# Editing a minibinder against an ArnR1-like winged helix domain

The starting design is an 83-residue helical minibinder, set against an ArnR1-like winged helix-turn-helix domain-containing protein from unclassified Nitrososphaerota. All structures and outcomes here are computed predictions, not assay measurements.

Target: MSAAYGTNLMSSVMEGKTISRKVNFRCKHEILRDILGYVKEQPRIKTHIMHHCNLSYTMLSFYLQLCIGMGLLVWDLSNSGALRITESGHRLFQVLMMLKGGM

Starting design: DDEELVIELFRTITGEPDAPRVVREARREVREQRGLPSPTGVRRVLSRVEELIKRGFPRLSPEAVVLVASLILFFLLNEEAAQ

Co-folded model of the target and the binder:
Amino acid sequence: MSAAYGTNLMSSVMEGKTISRKVNFRCKHEILRDILGYVKEQPRIKTHIMHHCNLSYTMLSFYLQLCIGMGLLVWDLSNSGALRITESGHRLFQVLMMLKGGM
Amino acid sequence: DDEELVIELFRTITGEPDAPRVVREARREVREQRGLPSPTGVRRVLSRVEELIKRGFPRLSPEAVVLVASLILFFLLNEEAAQ
């Protein structure tokens, strides 16, 4: 029954509006750093990335398409539905860590 | 602003003090590639930026070219398209 699913989406939109304001305080490089840092530990599925990084579905899709297109993340064919970090992704993560604290 | 940040990161990573022209040209390429969220579109723009960097600094290693091209694309791409 998809009606209950649709009702849950409306409730999430109202609450997500408040939550999105807090998430939108992060700069885009902080979001990328969070994604790459989480995935570099082990392959992660999209849903886990979304929840760990506190992202909306729209923002998750945008950042993952960027990461995949730039070759920072790739699909882990041995772990269905999971993304793994590449060598390029690891290097970009190190640069992003430099921004965080002047390492 | 983000362009100046990218120029400073470019200089730090590559040691090339006079990078601003190449970064600004690459920024124009990124801005002219609207609707970039598809991986194929992103890869195409990245390749164009890589070419610009290689032309401007032919002695950079392939790793450095990819890294600074990725910085340019990421920092200079407006994320509003996802919203």

The binder's fourth helix lays L67, L71, F74 and F75 across a largely hydrophobic surface that includes target L32, L92, V95 and L96. Binder V42 and L46, in the third helix, meet target M70, while L5 and L9, in the first, reach target L99. The binder's tail passes target F62. Each trial edits the best design so far, called the parent.

## N78->P and E80->P

What do two prolines do in the tail?

Predicted binding is improved, and this becomes the parent. Binder position 78 only grazes target F62, before and after. E80 has no lasting contact, whereas P80 rests against target T58, M59 and F62. The added packing or a stiffer tail may help.

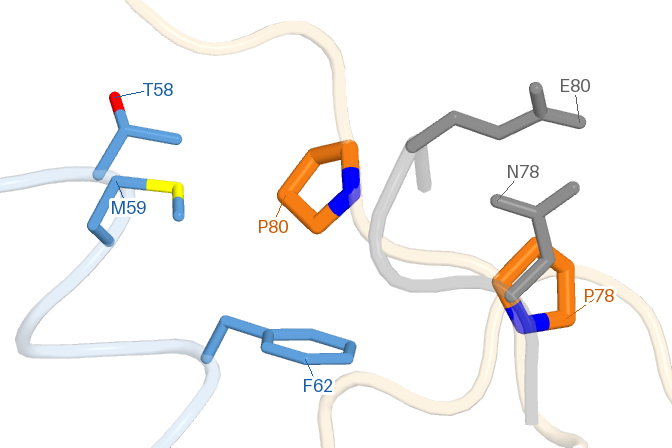
E80->P and N78->P near target T58, M59 and F62, with old side chains gray, new ones orange and target residues blue. The close-ups each come from a single predicted structure, whose polar contacts are dashed; the text follows the consensus of the predictions, so the two can differ.

## P37->S and S70->F

How does a loop serine fare alongside a phenylalanine in the fourth helix?

The pair underperforms in silico. Binder position 37 still just brushes target Q65. S70 hardly reaches target M70, while F70 contacts target M70, L72, S88 and L92. Binder L36 gains a backbone hydrogen bond to target Q65, but binder L67 leaves target V95, so the ring may disturb neighboring packing.

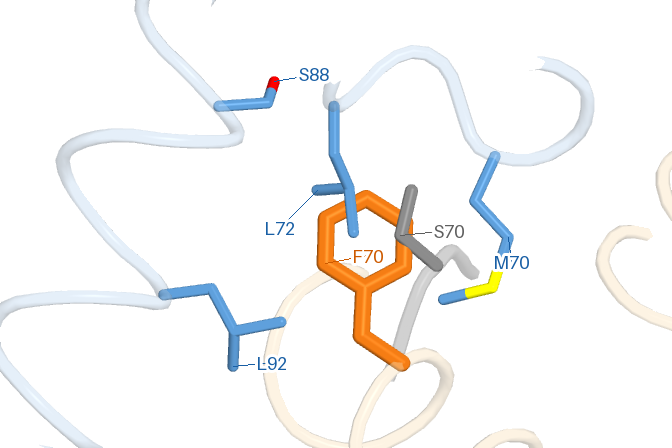
S70->F with target M70, L72, S88 and L92.

## F74->N and L76->K

What happens when the end of the fourth helix turns polar?

Computed binding goes down sharply, and no reliable pose emerges. In the parent, binder F74 sits against target K28, H29, L32 and Y63, while L76 only skims target K28. Losing the ring's nonpolar surface is a plausible cause, though the lysine may contribute.

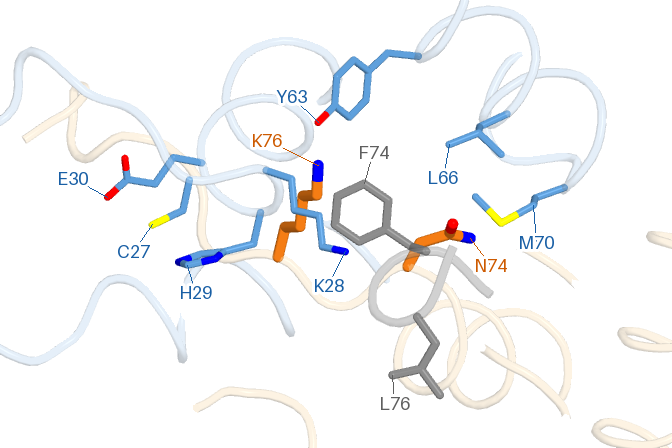
F74->N and L76->K, overlaid on the parent's pose, near target K28, H29, Y63 and L66.

## L46->W and L71->I

What comes of reshaping two interface leucines?

The edits are predicted to be strongly deleterious, and the binder cannot be placed with confidence. In the parent, L46 touches target M70 and L71 touches target L92 and V95. Both replacements are hydrophobic, so tryptophan's bulk or isoleucine's branching near the backbone may be the trouble.

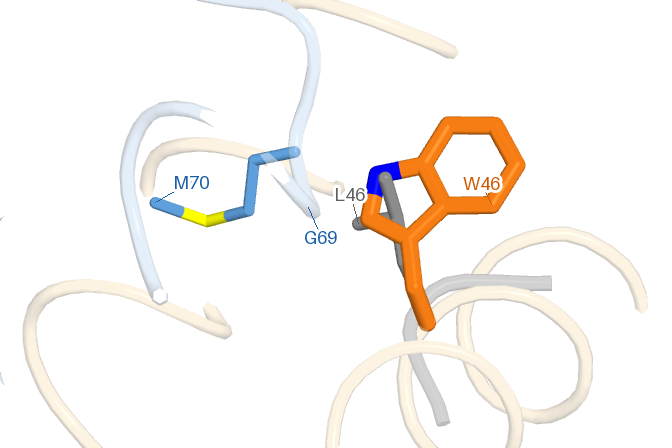
L46->W, overlaid on the parent's pose, beside target G69 and M70.

## V66->D and P80->A

What follows from an aspartate in the fourth helix and an alanine in the tail?

Predicted binding is greatly improved, and both edits carry forward. Binder V66 scarcely meets target S88, but D66 hydrogen-bonds to it and forms a salt bridge with target R91. A80 retains only target F62 from the proline's contacts. The pose shifts, and losses include binder D2's salt bridge with target K28 and binder S38's backbone bond to target Q65. The well-matched carboxylate probably drives the gain, though it is not tested alone.

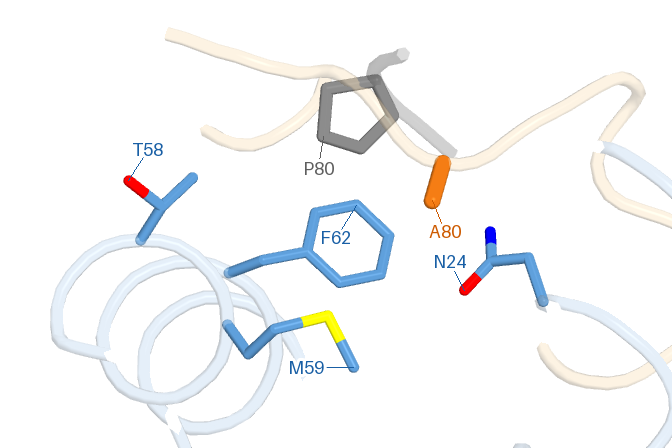
P80->A with target T58, M59 and F62.

## I13->F and E63->M

How do added hydrophobic groups in the first and fourth helices fare?

Computed binding goes down. Binder F13 reaches target V95 and M98, where I13 makes no regular contact, and the pose shifts. M63 lies against target R91 as E63 does, but removes a negative charge beside that arginine, which may outweigh the extra packing.

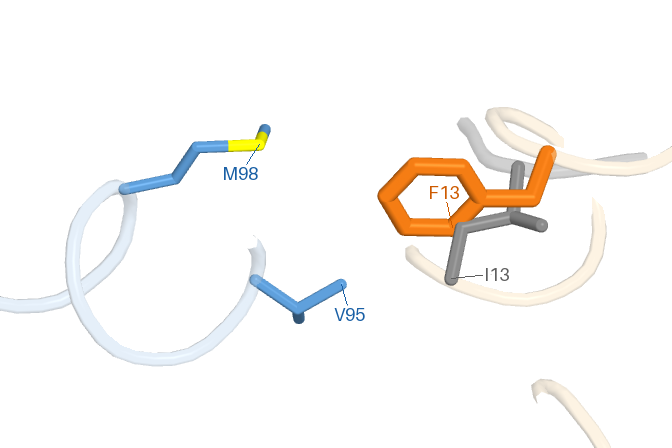
I13->F with target V95 and M98.

## R31->P and A80->V

What about a proline in the second helix and a valine in the tail?

Together they are predicted to be neutral, so the parent stays. Binder position 31 has no sustained target contact in either form. V80 touches target F62 just as A80 does, apparently gaining nothing from its extra size.

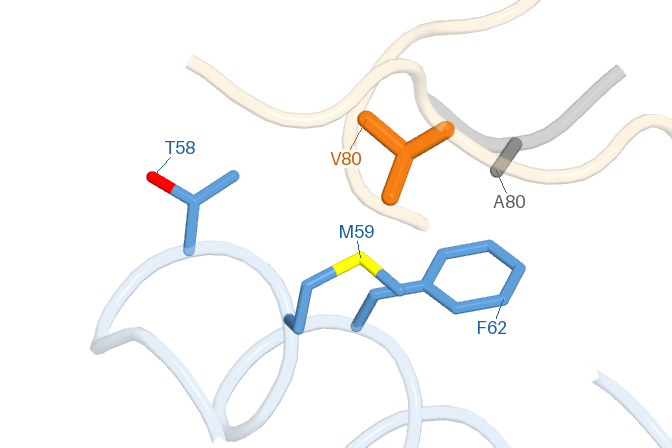
A80->V near target T58, M59 and F62, with the parent overlaid on the new pose.

## P39->A and F74->L

What do alanine in the third helix and leucine in the fourth change?

The variant outperforms its parent in silico and replaces it. Binder A39 keeps the proline's packing on target Q65 and I68 and adds a backbone hydrogen bond to Q65, plausibly through the amide hydrogen that proline lacks. L74 stays against target K28 and L32, trading target Y63, L66 and a backbone bond to K28 for target H29 and L96. Binder E79 gains a salt bridge with target K28. Either edit could be responsible.

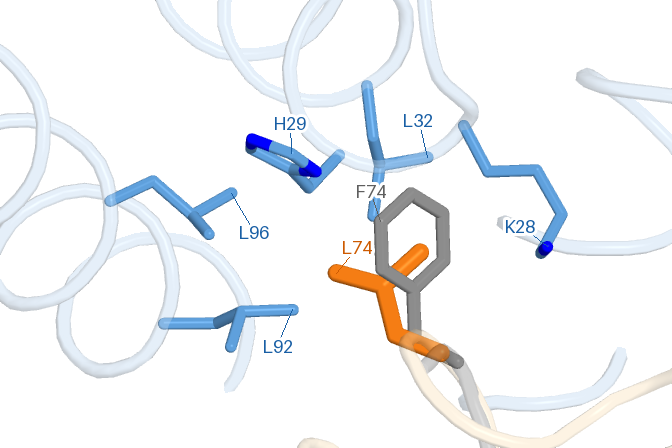
F74->L among target K28, H29, L32 and L96, with the parent overlaid on the new pose.

## P37->G and G56->R

What results from a loop glycine and an arginine in the third helix?

Computed binding goes up, making this the parent. Binder P37 leans on target F62, while G37 merely brushes target Q65, and position 56 engages the target in neither form. Binder L9 gains target V95, but L36 leaves target F62 and E79 loses its salt bridge. These contacts do not clearly explain the gain.

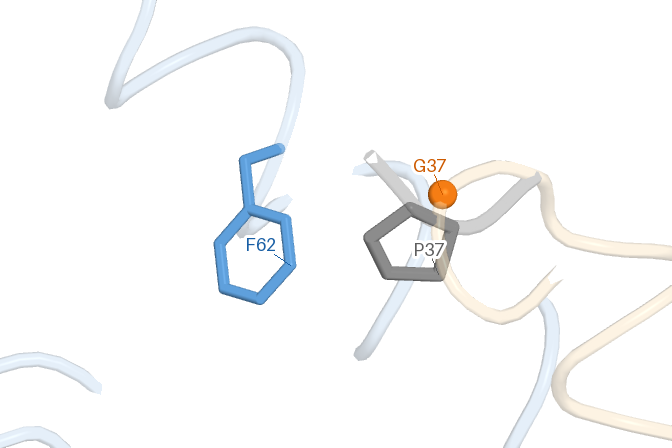
P37->G beside target F62.

## V42->T and L74->S

What happens with hydroxyl groups at two hydrophobic positions?

Predicted binding is reduced, and the pose is different. Binder V42 covers target L66, G69 and M70 in the parent, and L74 nestles among target K28, H29, L32 and L96. Neither T42 nor S74 holds a contact, suggesting that small polar groups suit these surfaces poorly.

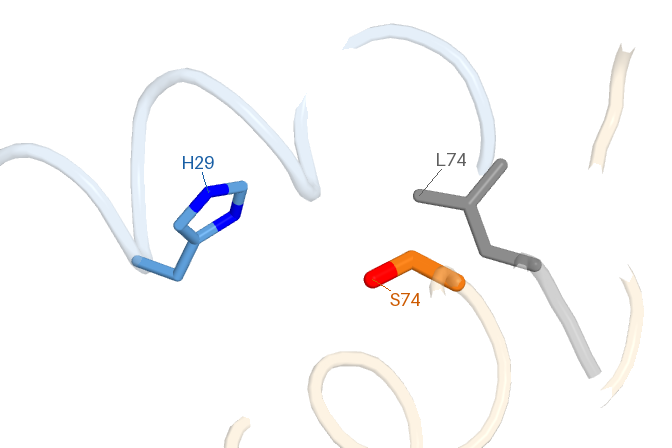
L74->S near target H29, with the parent overlaid on the new pose.

## L67->I and L73->N

How do isoleucine and asparagine compare with two leucines of the fourth helix?

They underperform badly in silico. Binder I67 keeps target R91 and V95 but misses target L92. N73 still meets target M70, now offering a polar amide to a nonpolar side chain. Binder L9 also loses target V95, and A82 loses target F62. Shape, polarity or both may matter.

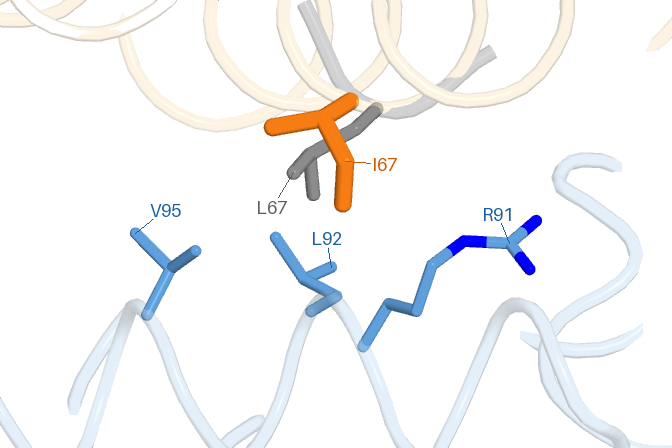
L67->I with target R91, L92 and V95.

## L74->R and F75->Y

What do arginine and tyrosine do at the end of the fourth helix?

Predicted binding is essentially unchanged, and the parent is kept. Of the leucine's partners, binder R74 retains only target H29. Y75 keeps target L99 but loses target H29 and L96. The contacts do not explain the tie, and because the pose differs, it says little about tolerance in the parent's arrangement.

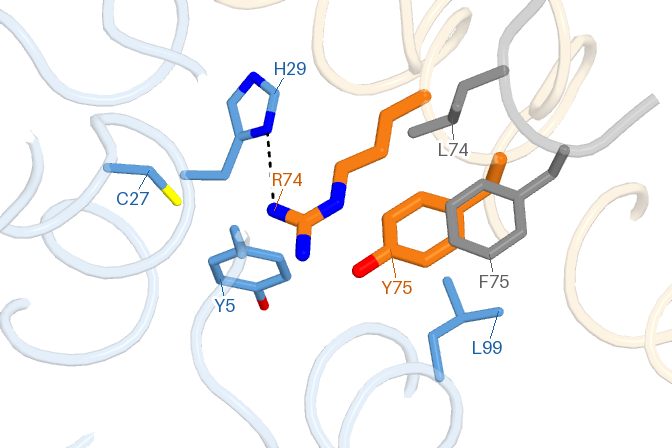
L74->R and F75->Y near target Y5, C27, H29 and L99, with the parent overlaid on the new pose.

## L46->I and L77->A

What comes of a leucine isomer in the third helix and a shorter side chain in the tail?

Computed binding falls steeply, with no trustworthy pose. In the parent, L46 rests on target M70, while L77 only grazes target K28 and F62. Both replacements of L46 accompany a lost pose, hinting that its shape matters, though neither is tried alone.

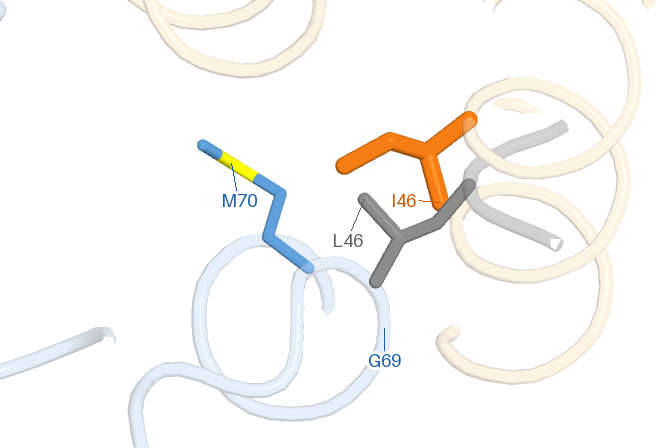
L46->I beside target G69 and M70.

## L9->K and L67->F

How do a lysine in the first helix and a phenylalanine in the fourth fare?

They are predicted to be highly deleterious. Binder K9 gives up the leucine's hold on target V95 and L99, likely a poor place for a charge. F67, like I67 earlier, keeps target R91 and V95 but misses L92. Binder L71 also loses target L92, L74 moves from target K28 to L92, and R43 leaves target G69.

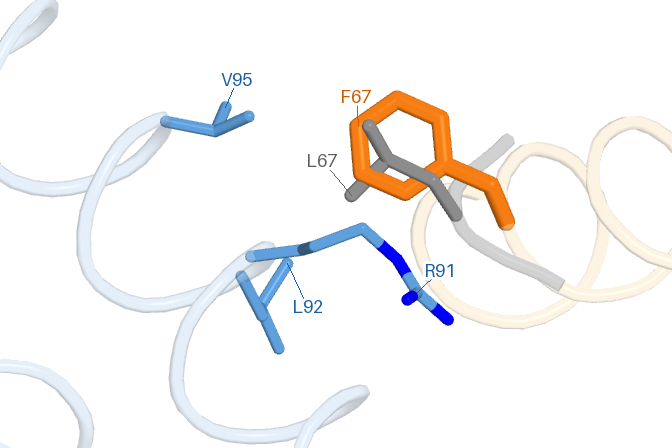
L67->F with target R91, L92 and V95.

## R43->D and L74->I

What follows from reversing a charge in the third helix and placing isoleucine in the fourth?

Predicted binding is much reduced, and the binder sits differently. In the parent, R43 hydrogen-bonds to the backbone of target I68 and lies on target G69, a bond the shorter, acidic aspartate is unlikely to reproduce. Neither D43 nor I74 keeps a stable contact, so L74's packing around target L32 is lost too.

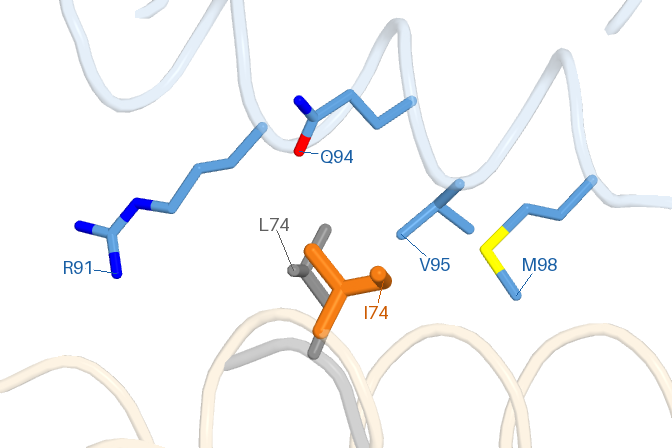
L74->I near target R91, Q94, V95 and M98, with the parent overlaid on the new pose.

## S70->W and A82->Y

What do large aromatics do in the fourth helix and tail?

The variant underperforms by a wide margin in silico. Binder Y82 touches target F62, as A82 does. W70 presses on target M70, L72, S88 and L92, where serine makes only glancing contact. The pose shifts and binder L74 gains target M70 and L92, but D66 loses its bond to target S88, L67 leaves target R91 and L5 leaves target L99. Like F70, the ring seems to displace useful contacts.

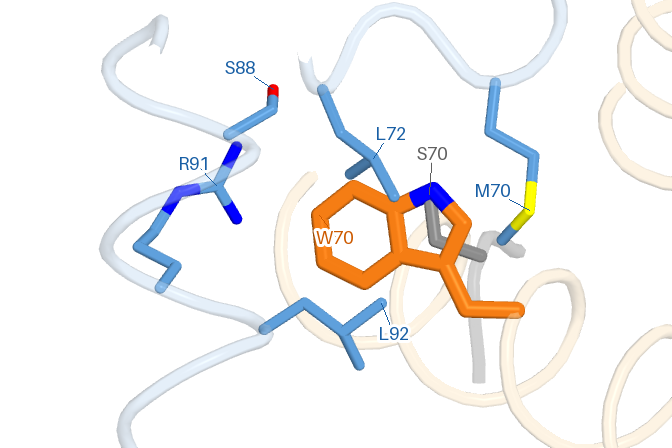
S70->W with target M70, L72, S88, R91 and L92.

## What the target wants from a binder

The best design overall comes from the P37->G and G56->R trial and also carries P39->A, V66->D, F74->L, N78->P and E80->A. Its predicted binding is far better than the start's, with a confidently modelled interface.

Final design: DDEELVIELFRTITGEPDAPRVVREARREVREQRGLGSATGVRRVLSRVEELIKRRFPRLSPEAVDLVASLILLFLLPEAAAQ

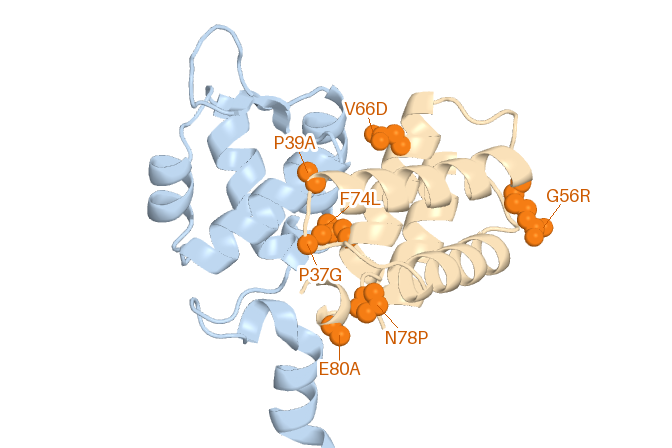
The final complex, with the target pale blue, the binder pale orange and side chains that differ from the start as orange spheres.

Since edits come in pairs, single-position preferences are inferences. The predictions favor a hydrophobic center: binder L67 and L71 on target L92 and V95, L74 and F75 around target H29 and L96, V42, L46 and L73 on target M70, and L5 and L9 on target L99.

At the edges they favor matched polar partners: acidic D66 and E63 by target R91, R43 at the backbone of target I68, and A39 with its backbone free to bond to target Q65. Small side chains suffice in the tail beside target F62.

The predictions argue against aromatics at binder position 70, small polar groups at 42, 73 or 74, lysine at 9, and reshaping the leucines at 46, 67 or 71. More contact is not enough when it unsettles the packing already in place.